Client: What are we starting from, and how does it sit?

The target, an F-BAR domain-containing protein from Adineta, possibly just one domain of it: MTEQFRDCFVGEKGYDALKKLMRSGNELCTDIAKCWQERYDVEIAYAKGLRKNSEAFQKLAGRSKGSLVEALTTVSTQTNNESEAHNLLANVLLNKISLPMKNLTDTQSKARKPVNKEN

The starting nanobody, numbered sequentially like the target rather than by an antibody scheme: DVQLQESGGGSVQAGGSLTLSCTASGLVDDIALMGWYRQAPGKERELIATISRSGITYYKDSVQGRFIITRDNTGDNTKSTVTLQMNRLKPEDTAVYYCNTLDAYSGAQTWGQGTRVTVSS

Computed backbone of the complex, before any changes:
């Protein structure tokens, strides 16, 4: 490892080693962005489930009497608030992490690649 | 299905203020988030601010404290309106601003046509 680091700055082997290192880094960044995109999908799905569950509790509150109405309404409201928090988290993860990282790797890939092989 | 109507753009000198408005109609009960993105020439579209039905907000760091997003779901269940008050505008805020909604069930997004904002020095 240390010996190969020294070689990275000398001659044709140095250039090839640097180029390979940059490509590896781009692939890792791309995979990290995909992983955060998958987390976005998980958070959206969870928020959807919570909202449906909130609606179910709201319907039960409508069929209830006395203090049970207030209790079920509170559970419904708090479940919906949790759903909204996860929708916001998902949106922030996508826009603050996943998309910027993907855009960075796309920019780096275009800057490194030849225009085309047909030349 | 959700339809978006945007208004409020224009030109202003640095330090000025503008208010953007976006009204969603149709299946508005299913809208989890409403907000704005912007795209400056040659740049990627970026999230500026978003707000949930209950009022939970997010702001991009560079606009926090200058921009205020509000959402009005009162009165008519067939419409929801989101407003972006943009204060102390800078030339770097020059962009096309897009209203956006996120569906609570599918995660599908709906986009407005875009509203041009120009801030001159």
């Amino acid at each position: 490892m240390t010996e190969q680091f020294r070689d990275c700055f000398v001659g044709e082997k140095g250039y090839d080693a640097l180029k390979k290192l940059m490509r590896s880094g781009n692939e890792l960044c791309t995979d990290i962005a995909k992983c955060w995109q998958e987390r976005y999908d998980v958070e959206i799905a969870y928020a959807k489930g919570l909202r449906k569950n909130s609606e179910a509790f709201q319907k039960l509150a409508g069929r209830s009497k006395g203090s049970l109405v207030e209790a079920l309404t509170t559970v419904s409201t708090q479940t919906n608030n949790e759903s909204e928090a996860h929708n916001l988290l998902a949106n922030v993860l996508l826009n603050k992490i996943s998309l910027p990282m993907k855009n960075l790797t796309d920019t780096q890939s275009k800057a490194r690649k030849p225009v085309n092989k047909e030349n | 299905d959700v339809q978006l109507q945007e208004s409020g753009g224009g030109s202003v000198q640095a330090g000025g203020s503008l208010t953007l408005s976006c009204t969603a109609s149709g299946l508005v009960d299913d809208i989890a988030l409403m907000g704005w993105y912007r795209q400056a020439p040659g740049k990627e579209r970026e999230l500026i601010a978003t707000i949930s039905r209950s009022g939970i907000t997010y702001y991009k760091d560079s606009v926090q404290g200058r921009f205020i997003i509000t959402r009005d779901n009162t009165g008519d269940n067939t419409k929801s309106t989101v407003t972006l008050q943009m204060n102390r505008l800078k030339p770097e805020d020059t962009a096309v601003y897009y209203c956006n909604t996120l569906d609570a069930y599918s995660g599908a997004q709906t986009w407005g046509q875009g509203t041009r904002v120009t801030v001159s020095s």

Consultant: Every structure and outcome here is computed, with each change judged by how a prediction rates the interface, and nothing is measured. The nanobody lies against target helices. In CDR1, A32 and L33 meet the target's N87, and L33 also reaches L88 and N91. In CDR2, S52 and S54 hydrogen-bond to the target's E84. Framework Y37 bonds to the target's N91 and N95, while D29 in CDR1 and A104 and Y105 in CDR3 gather around its R51.

Client: What does Y58W do in CDR2?

Consultant: Computed binding goes down sharply. The tyrosine rests against the target's L88, V92 and K96, and with tryptophan the nanobody has no reliable placement. The larger double ring may not fit that surface.

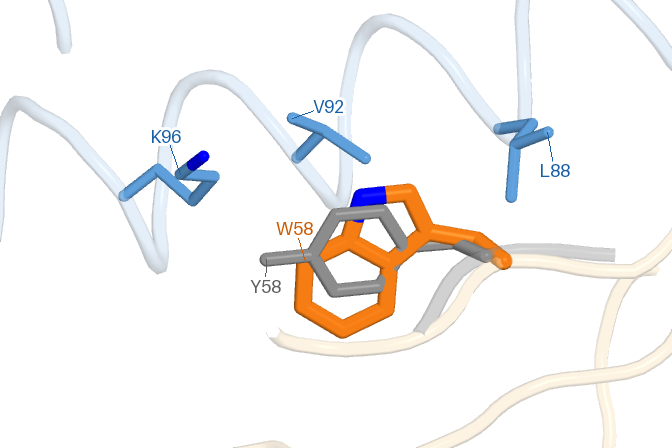
Y58W laid onto the earlier pose near target L88, V92 and K96, with the old side chain gray, the new one orange and target residues blue. Dashes in these pictures mark polar contacts in a single prediction; the text counts only contacts that most of the models share.

Client: What about L33H in CDR1 with S106Y in CDR3?

Consultant: The calculation strongly disfavors the pair. L33 sits against the target's N87, L88 and N91, whereas S106 only grazes its I44. The variant's position is uncertain; a polar ring replacing leucine could be responsible, but so could the added tyrosine.

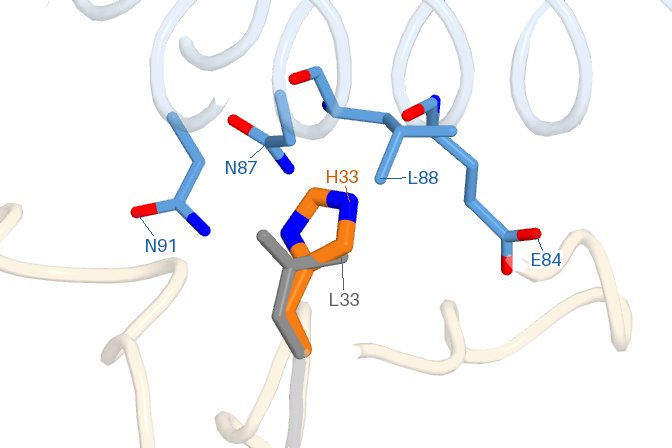
L33H overlaid on the earlier pose, beside target E84, N87, L88 and N91.

Client: And D29Q and A32N in CDR1, together with Y58W?

Consultant: Computed binding falls a long way, leaving no dependable pose. D29's backbone bonds to the target's R51, and A32 touches its N87. Since Y58W produces such a drop alone, we learn little about the other changes.

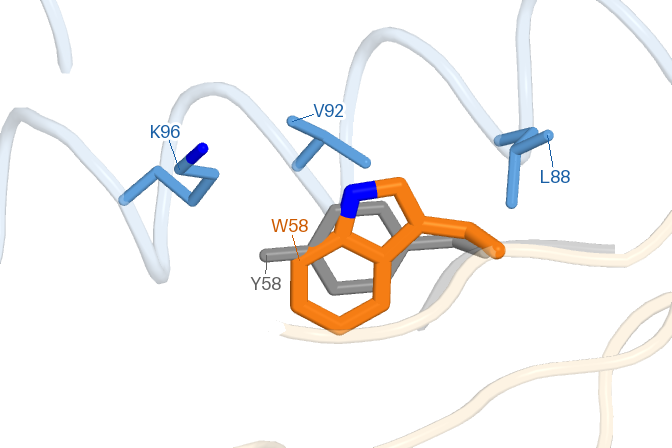
Y58W superimposed on the earlier pose, with target L88, V92 and K96.

Client: How does L33F fare with L102P in CDR3?

Consultant: It is heavily disfavored. The prediction cannot settle on a placement. Phenylalanine may crowd L33's spot by the target's L88, or proline may distort CDR3 where L102 skims the target's Y40, I44 and N87.

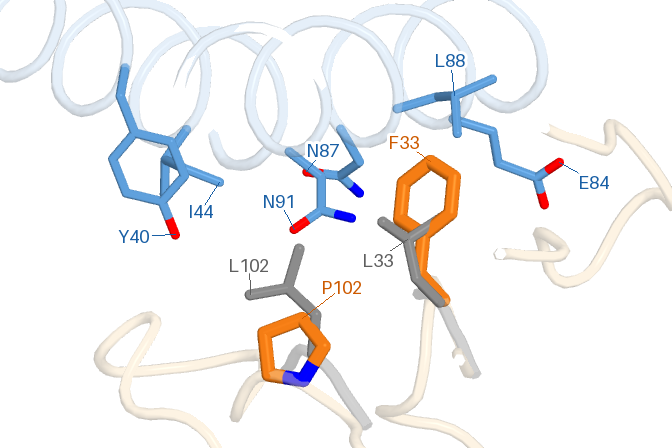
L33F and L102P laid onto the earlier pose, among target Y40, I44, N87, L88 and N91.

Client: Suppose we combine D30T in CDR1 with S52T and R53N in CDR2.

Consultant: Computed binding goes far down, and the pose becomes unreliable. S52 hydrogen-bonds to the target's E84, while D30 and R53 only brush its R51 and E84, respectively. Both charges disappear near oppositely charged partners, which might matter, but no single cause stands out.

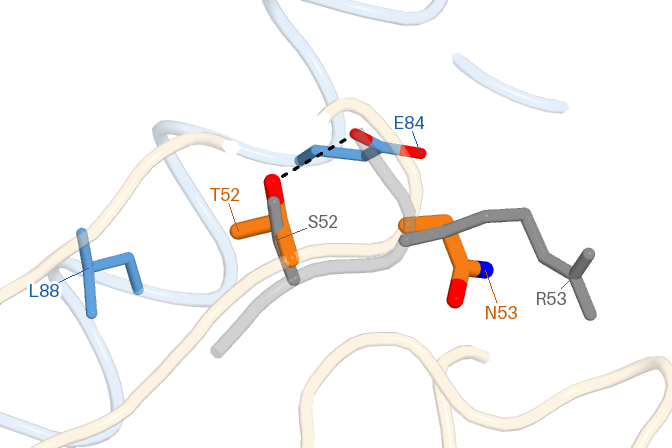
S52T and R53N, shown with target E84 and L88.

Client: Next is S54D in CDR2, with L102K and Y105V in CDR3.

Consultant: The calculation disfavors this by a wide margin. Aspartate replaces a serine bonded to the target's E84, potentially setting acid against acid. Valine cannot reproduce Y105's hydrogen bonds to the target's R51 and E55, and lysine brings charge near its Y40 and I44. With no trustworthy pose, these remain possibilities.

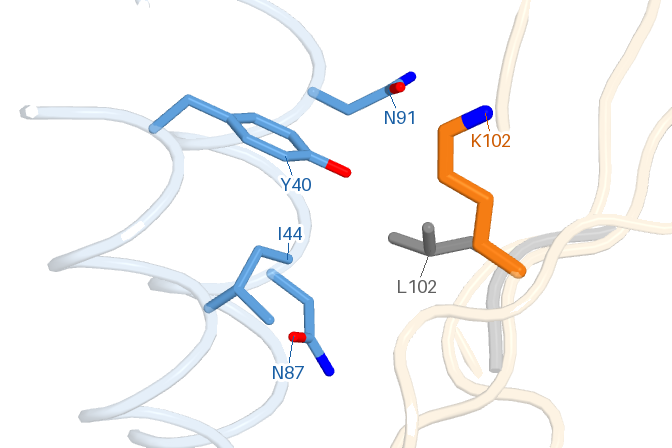
L102K overlaid on the earlier pose, near target Y40, I44, N87 and N91.

Client: What happens with S52A and R53K, plus G107Y in CDR3?

Consultant: There is a large drop in computed binding, with no clear placement. Alanine lacks the hydroxyl S52 offers the target's E84, though lysine preserves R53's charge. Tyrosine also adds considerable bulk where G107 just reaches the target's Y40 and I44.

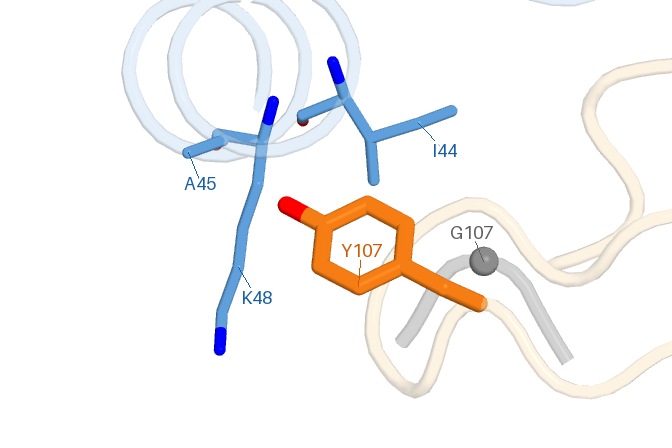
G107Y superimposed on the earlier pose, beside target I44, A45 and K48.

Client: And S54L alone?

Consultant: It is strongly disfavored. S54 bonds to the target's E84 through both backbone and side chain, and the leucine variant cannot be placed with confidence. A bulky, greasy group probably suits this acidic spot poorly.

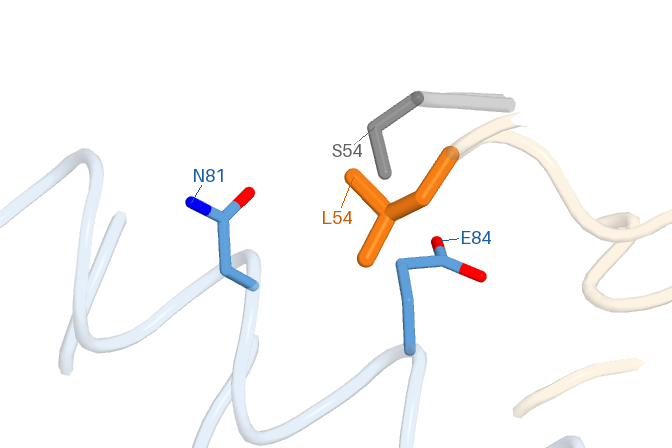
S54L, shown with target N81 and E84.

Client: What does Y58R give?

Consultant: Computed binding goes down steeply, and the pose is lost. Arginine puts a positive charge where tyrosine meets the target's L88, V92 and positively charged K96. Taken with Y58W, this suggests the site is particular about both shape and chemistry.

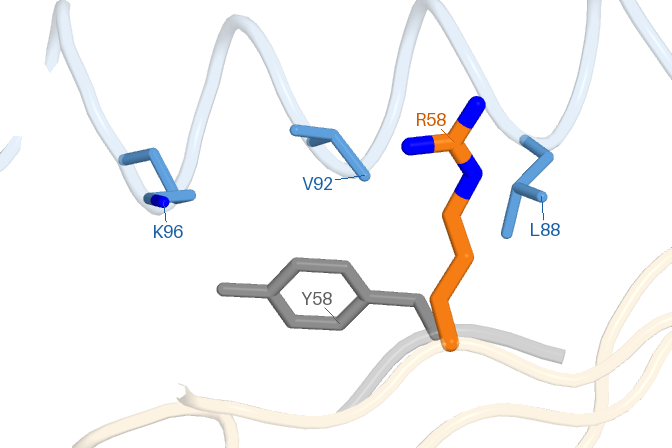
Y58R laid onto the earlier pose, near target L88, V92 and K96.

Client: How about I56L in CDR2 with Y105N in CDR3?

Consultant: Computed binding goes up, making this the best design so far. I56 only skims the target's E84, A85 and L88, whereas leucine settles against A85 and L88. N105 keeps contact with the target's K48 but gives up tyrosine's bonds to R51 and E55. Leucine's different branching may fit the nonpolar patch better, though either change could account for the gain.

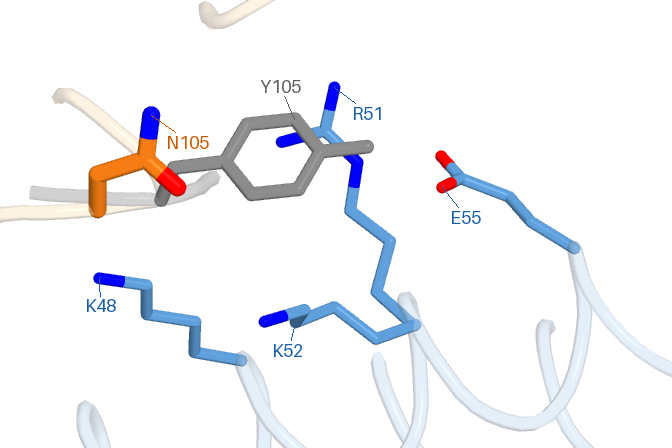
Y105N, shown with target K48, R51, K52 and E55.

Client: With those carried forward, what does L102W do?

Consultant: The calculation favors it, and it joins the best design so far. Leucine hardly reaches the target's Y40 and I44. Tryptophan lies against both, extends to N87, A90, N91 and L94, and hydrogen-bonds to N87. The backbone of the nanobody's A104 also gains a bond to that asparagine.

Client: Does it cost anything?

Consultant: The nanobody's L33 loses contact with the target's N87, L56 with L88, and G107's backbone with Y40. Filling the space between target helices with a broad ring that also donates a hydrogen bond seems to outweigh those losses.

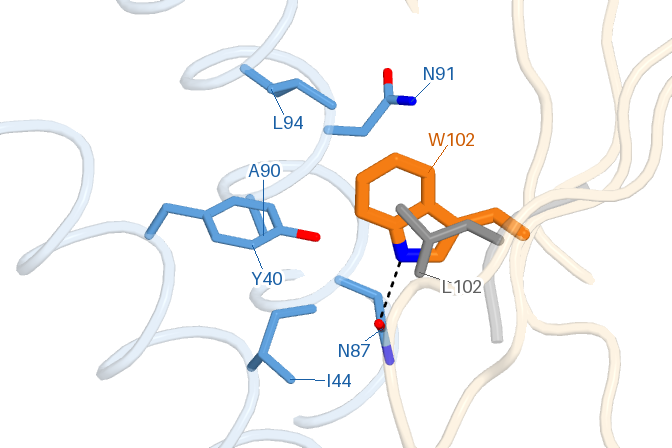
L102W among target Y40, I44, N87, A90, N91 and L94.

Client: What about R53S in CDR2?

Consultant: Computed binding is essentially unchanged, so the change is not kept. Arginine only brushes the target's E84, while serine bonds to it through backbone and side chain, and the nanobody's L56 regains target L88. The added contacts bring no evident gain.

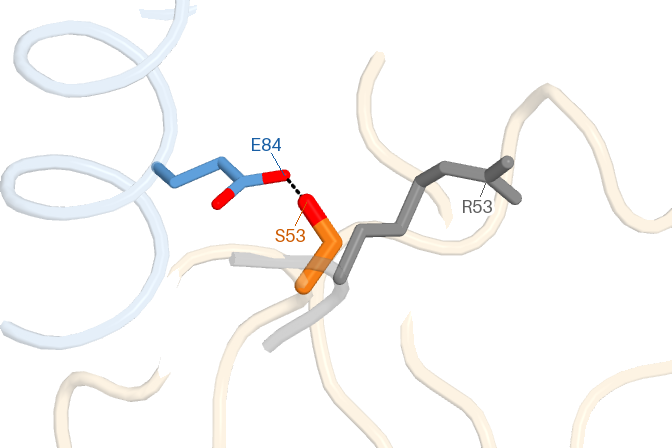
R53S beside target E84.

Client: And S52T by itself?

Consultant: It comes out about level, and the best design so far stands. Threonine gives up serine's hydrogen bond to the target's E84 but touches both E84 and L88. The nanobody's R53 gains a salt bridge and backbone bond with E84, yet nears the target's like-charged R51, and S54 loses its side-chain bond to E84. These shifts may cancel.

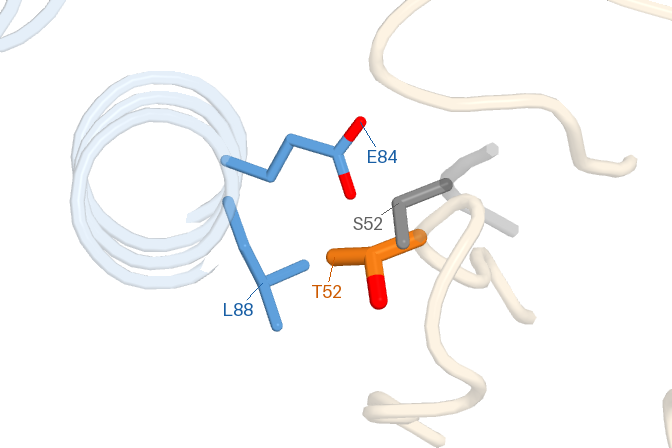
S52T with target E84 and L88.

Client: What follows from S54T in CDR2 with G107R in CDR3?

Consultant: Computed binding drops greatly, with no credible pose. Threonine retains a hydroxyl but adds a branch where S54 bonds to the target's E84. Arginine replaces a flexible glycine at the edge of the target's Y40 and I44. Either could cause crowding.

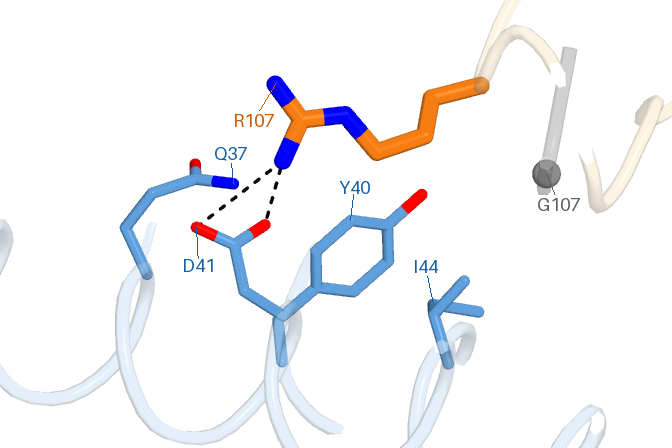
G107R near target Q37, Y40, D41 and I44.

Client: Consider D30E in CDR1, with N105P and S106P in CDR3.

Consultant: That set is heavily disfavored, and its placement is uncertain. In the best design so far, D30 forms a salt bridge with the target's R51, N105 bonds to R51 and touches K48, and S106 grazes Y40 and I44. Consecutive prolines may bend the loop away, although the longer glutamate could also contribute.

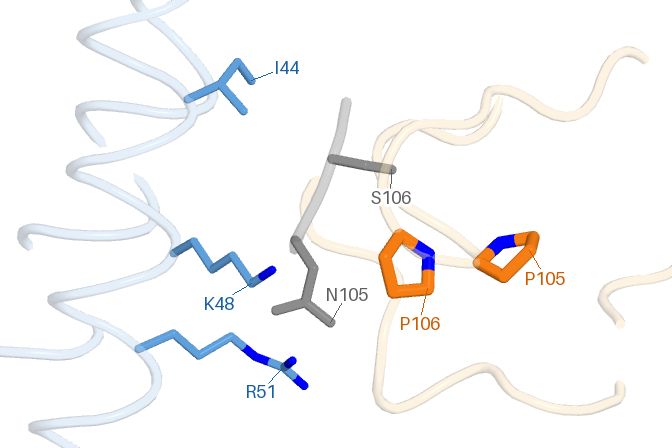
N105P and S106P overlaid on the earlier pose, near target I44, K48 and R51.

Client: What if S52T and R53S come together, with S106D in CDR3?

Consultant: Computed binding rises, and all three enter the best design so far. T52 touches the target's E84 and L88, while S53 takes over hydrogen bonding to E84 from S52 and S54. The nanobody's T50 and L56 gain contact with target L88, and L33 recovers target N87.

Client: Which change matters most?

Consultant: That stays open. The CDR2 changes are each neutral alone but may cooperate, since serine removes the arginine that approaches the target's R51 with S52T. D106, like the serine before it, only skims the target's Y40 and I44, so its contacts reveal no benefit, but it is not tested alone.

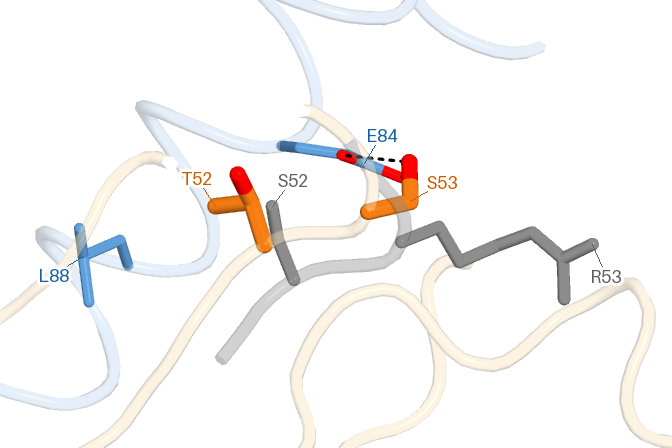
S52T and R53S beside target E84 and L88.

Client: How do T52F in CDR2 and A104H in CDR3 fare?

Consultant: They send computed binding far down, leaving the pose unresolved. T52 fits against the target's E84 and L88, and A104 touches its R51 while bonding through the backbone to N87. Both small residues become rings, so crowding at either site is plausible.

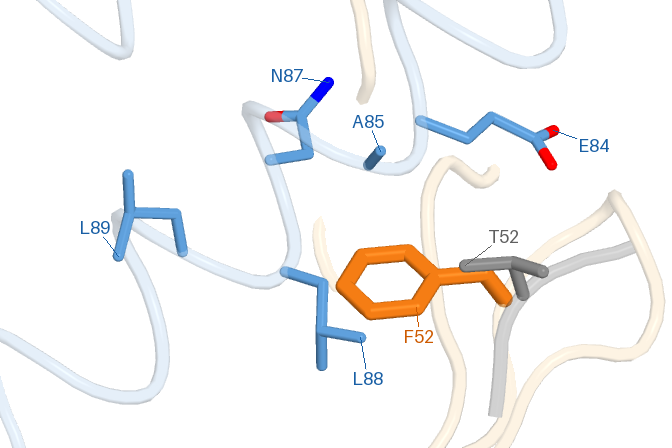
T52F laid onto the earlier pose, among target E84, A85, N87, L88 and L89.

Client: And D29S in CDR1 with W102L in CDR3?

Consultant: The calculation disfavors the pair, though a pose survives. S29 keeps the backbone bond to the target's R51, but leucine retains only N87 from tryptophan's broad footprint. The nanobody's A104 loses its bond to N87, and Y58 and K60 draw away from target K96, while framework E44 gains target N103. Given the earlier L102W result, losing tryptophan is the likelier cause.

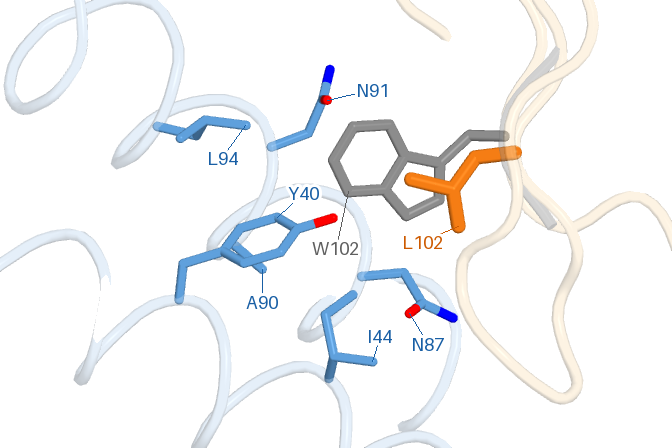
W102L with target Y40, I44, N87, A90, N91 and L94.

Client: Which design comes out best overall?

Consultant: The one carrying S52T, R53S, I56L, L102W, Y105N and S106D. Its computed binding is far above the start's, and its interface is confidently predicted.

Its sequence is: DVQLQESGGGSVQAGGSLTLSCTASGLVDDIALMGWYRQAPGKERELIATITSSGLTYYKDSVQGRFIITRDNTGDNTKSTVTLQMNRLKPEDTAVYYCNTWDANDGAQTWGQGTRVTVSS

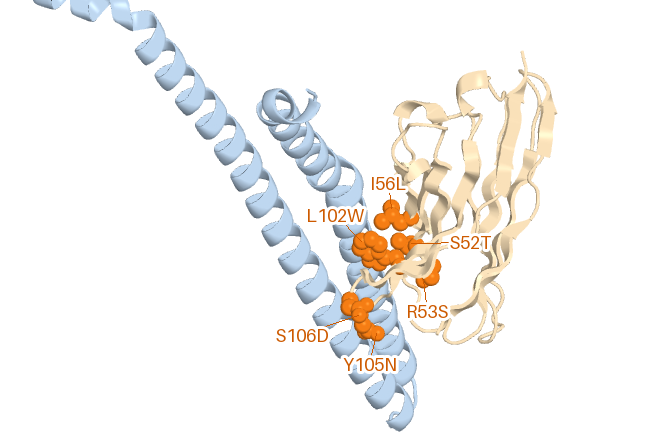
The whole final complex, with the target pale blue, the nanobody pale orange and side chains that differ from the start as orange spheres.

Client: So what does this target want from a binder?

Consultant: The predictions most clearly favor tryptophan at nanobody position 102, spanning the target's Y40, I44, A90 and L94 and bonding to N87. They also favor a design that surrounds the target's L88 with modest side chains, namely L33, T50, T52 and L56, and keeps Y58 against its V92 and K96.

Polar partners complete the predicted interface: a small hydroxyl-bearing residue, S53, for the target's E84, the acidic D30 for its R51, and framework Y37 for its N91 and N95. The small A104 lies beside target R51 with its backbone bonded to N87. Several of these are supported by contacts rather than isolated changes.

The calculation argues against tryptophan or arginine at nanobody position 58 and leucine at 54. Rings at 33, 52 or 104, large residues at 107 and prolines in CDR3 also call for caution, although they are disfavored only in combination with other changes.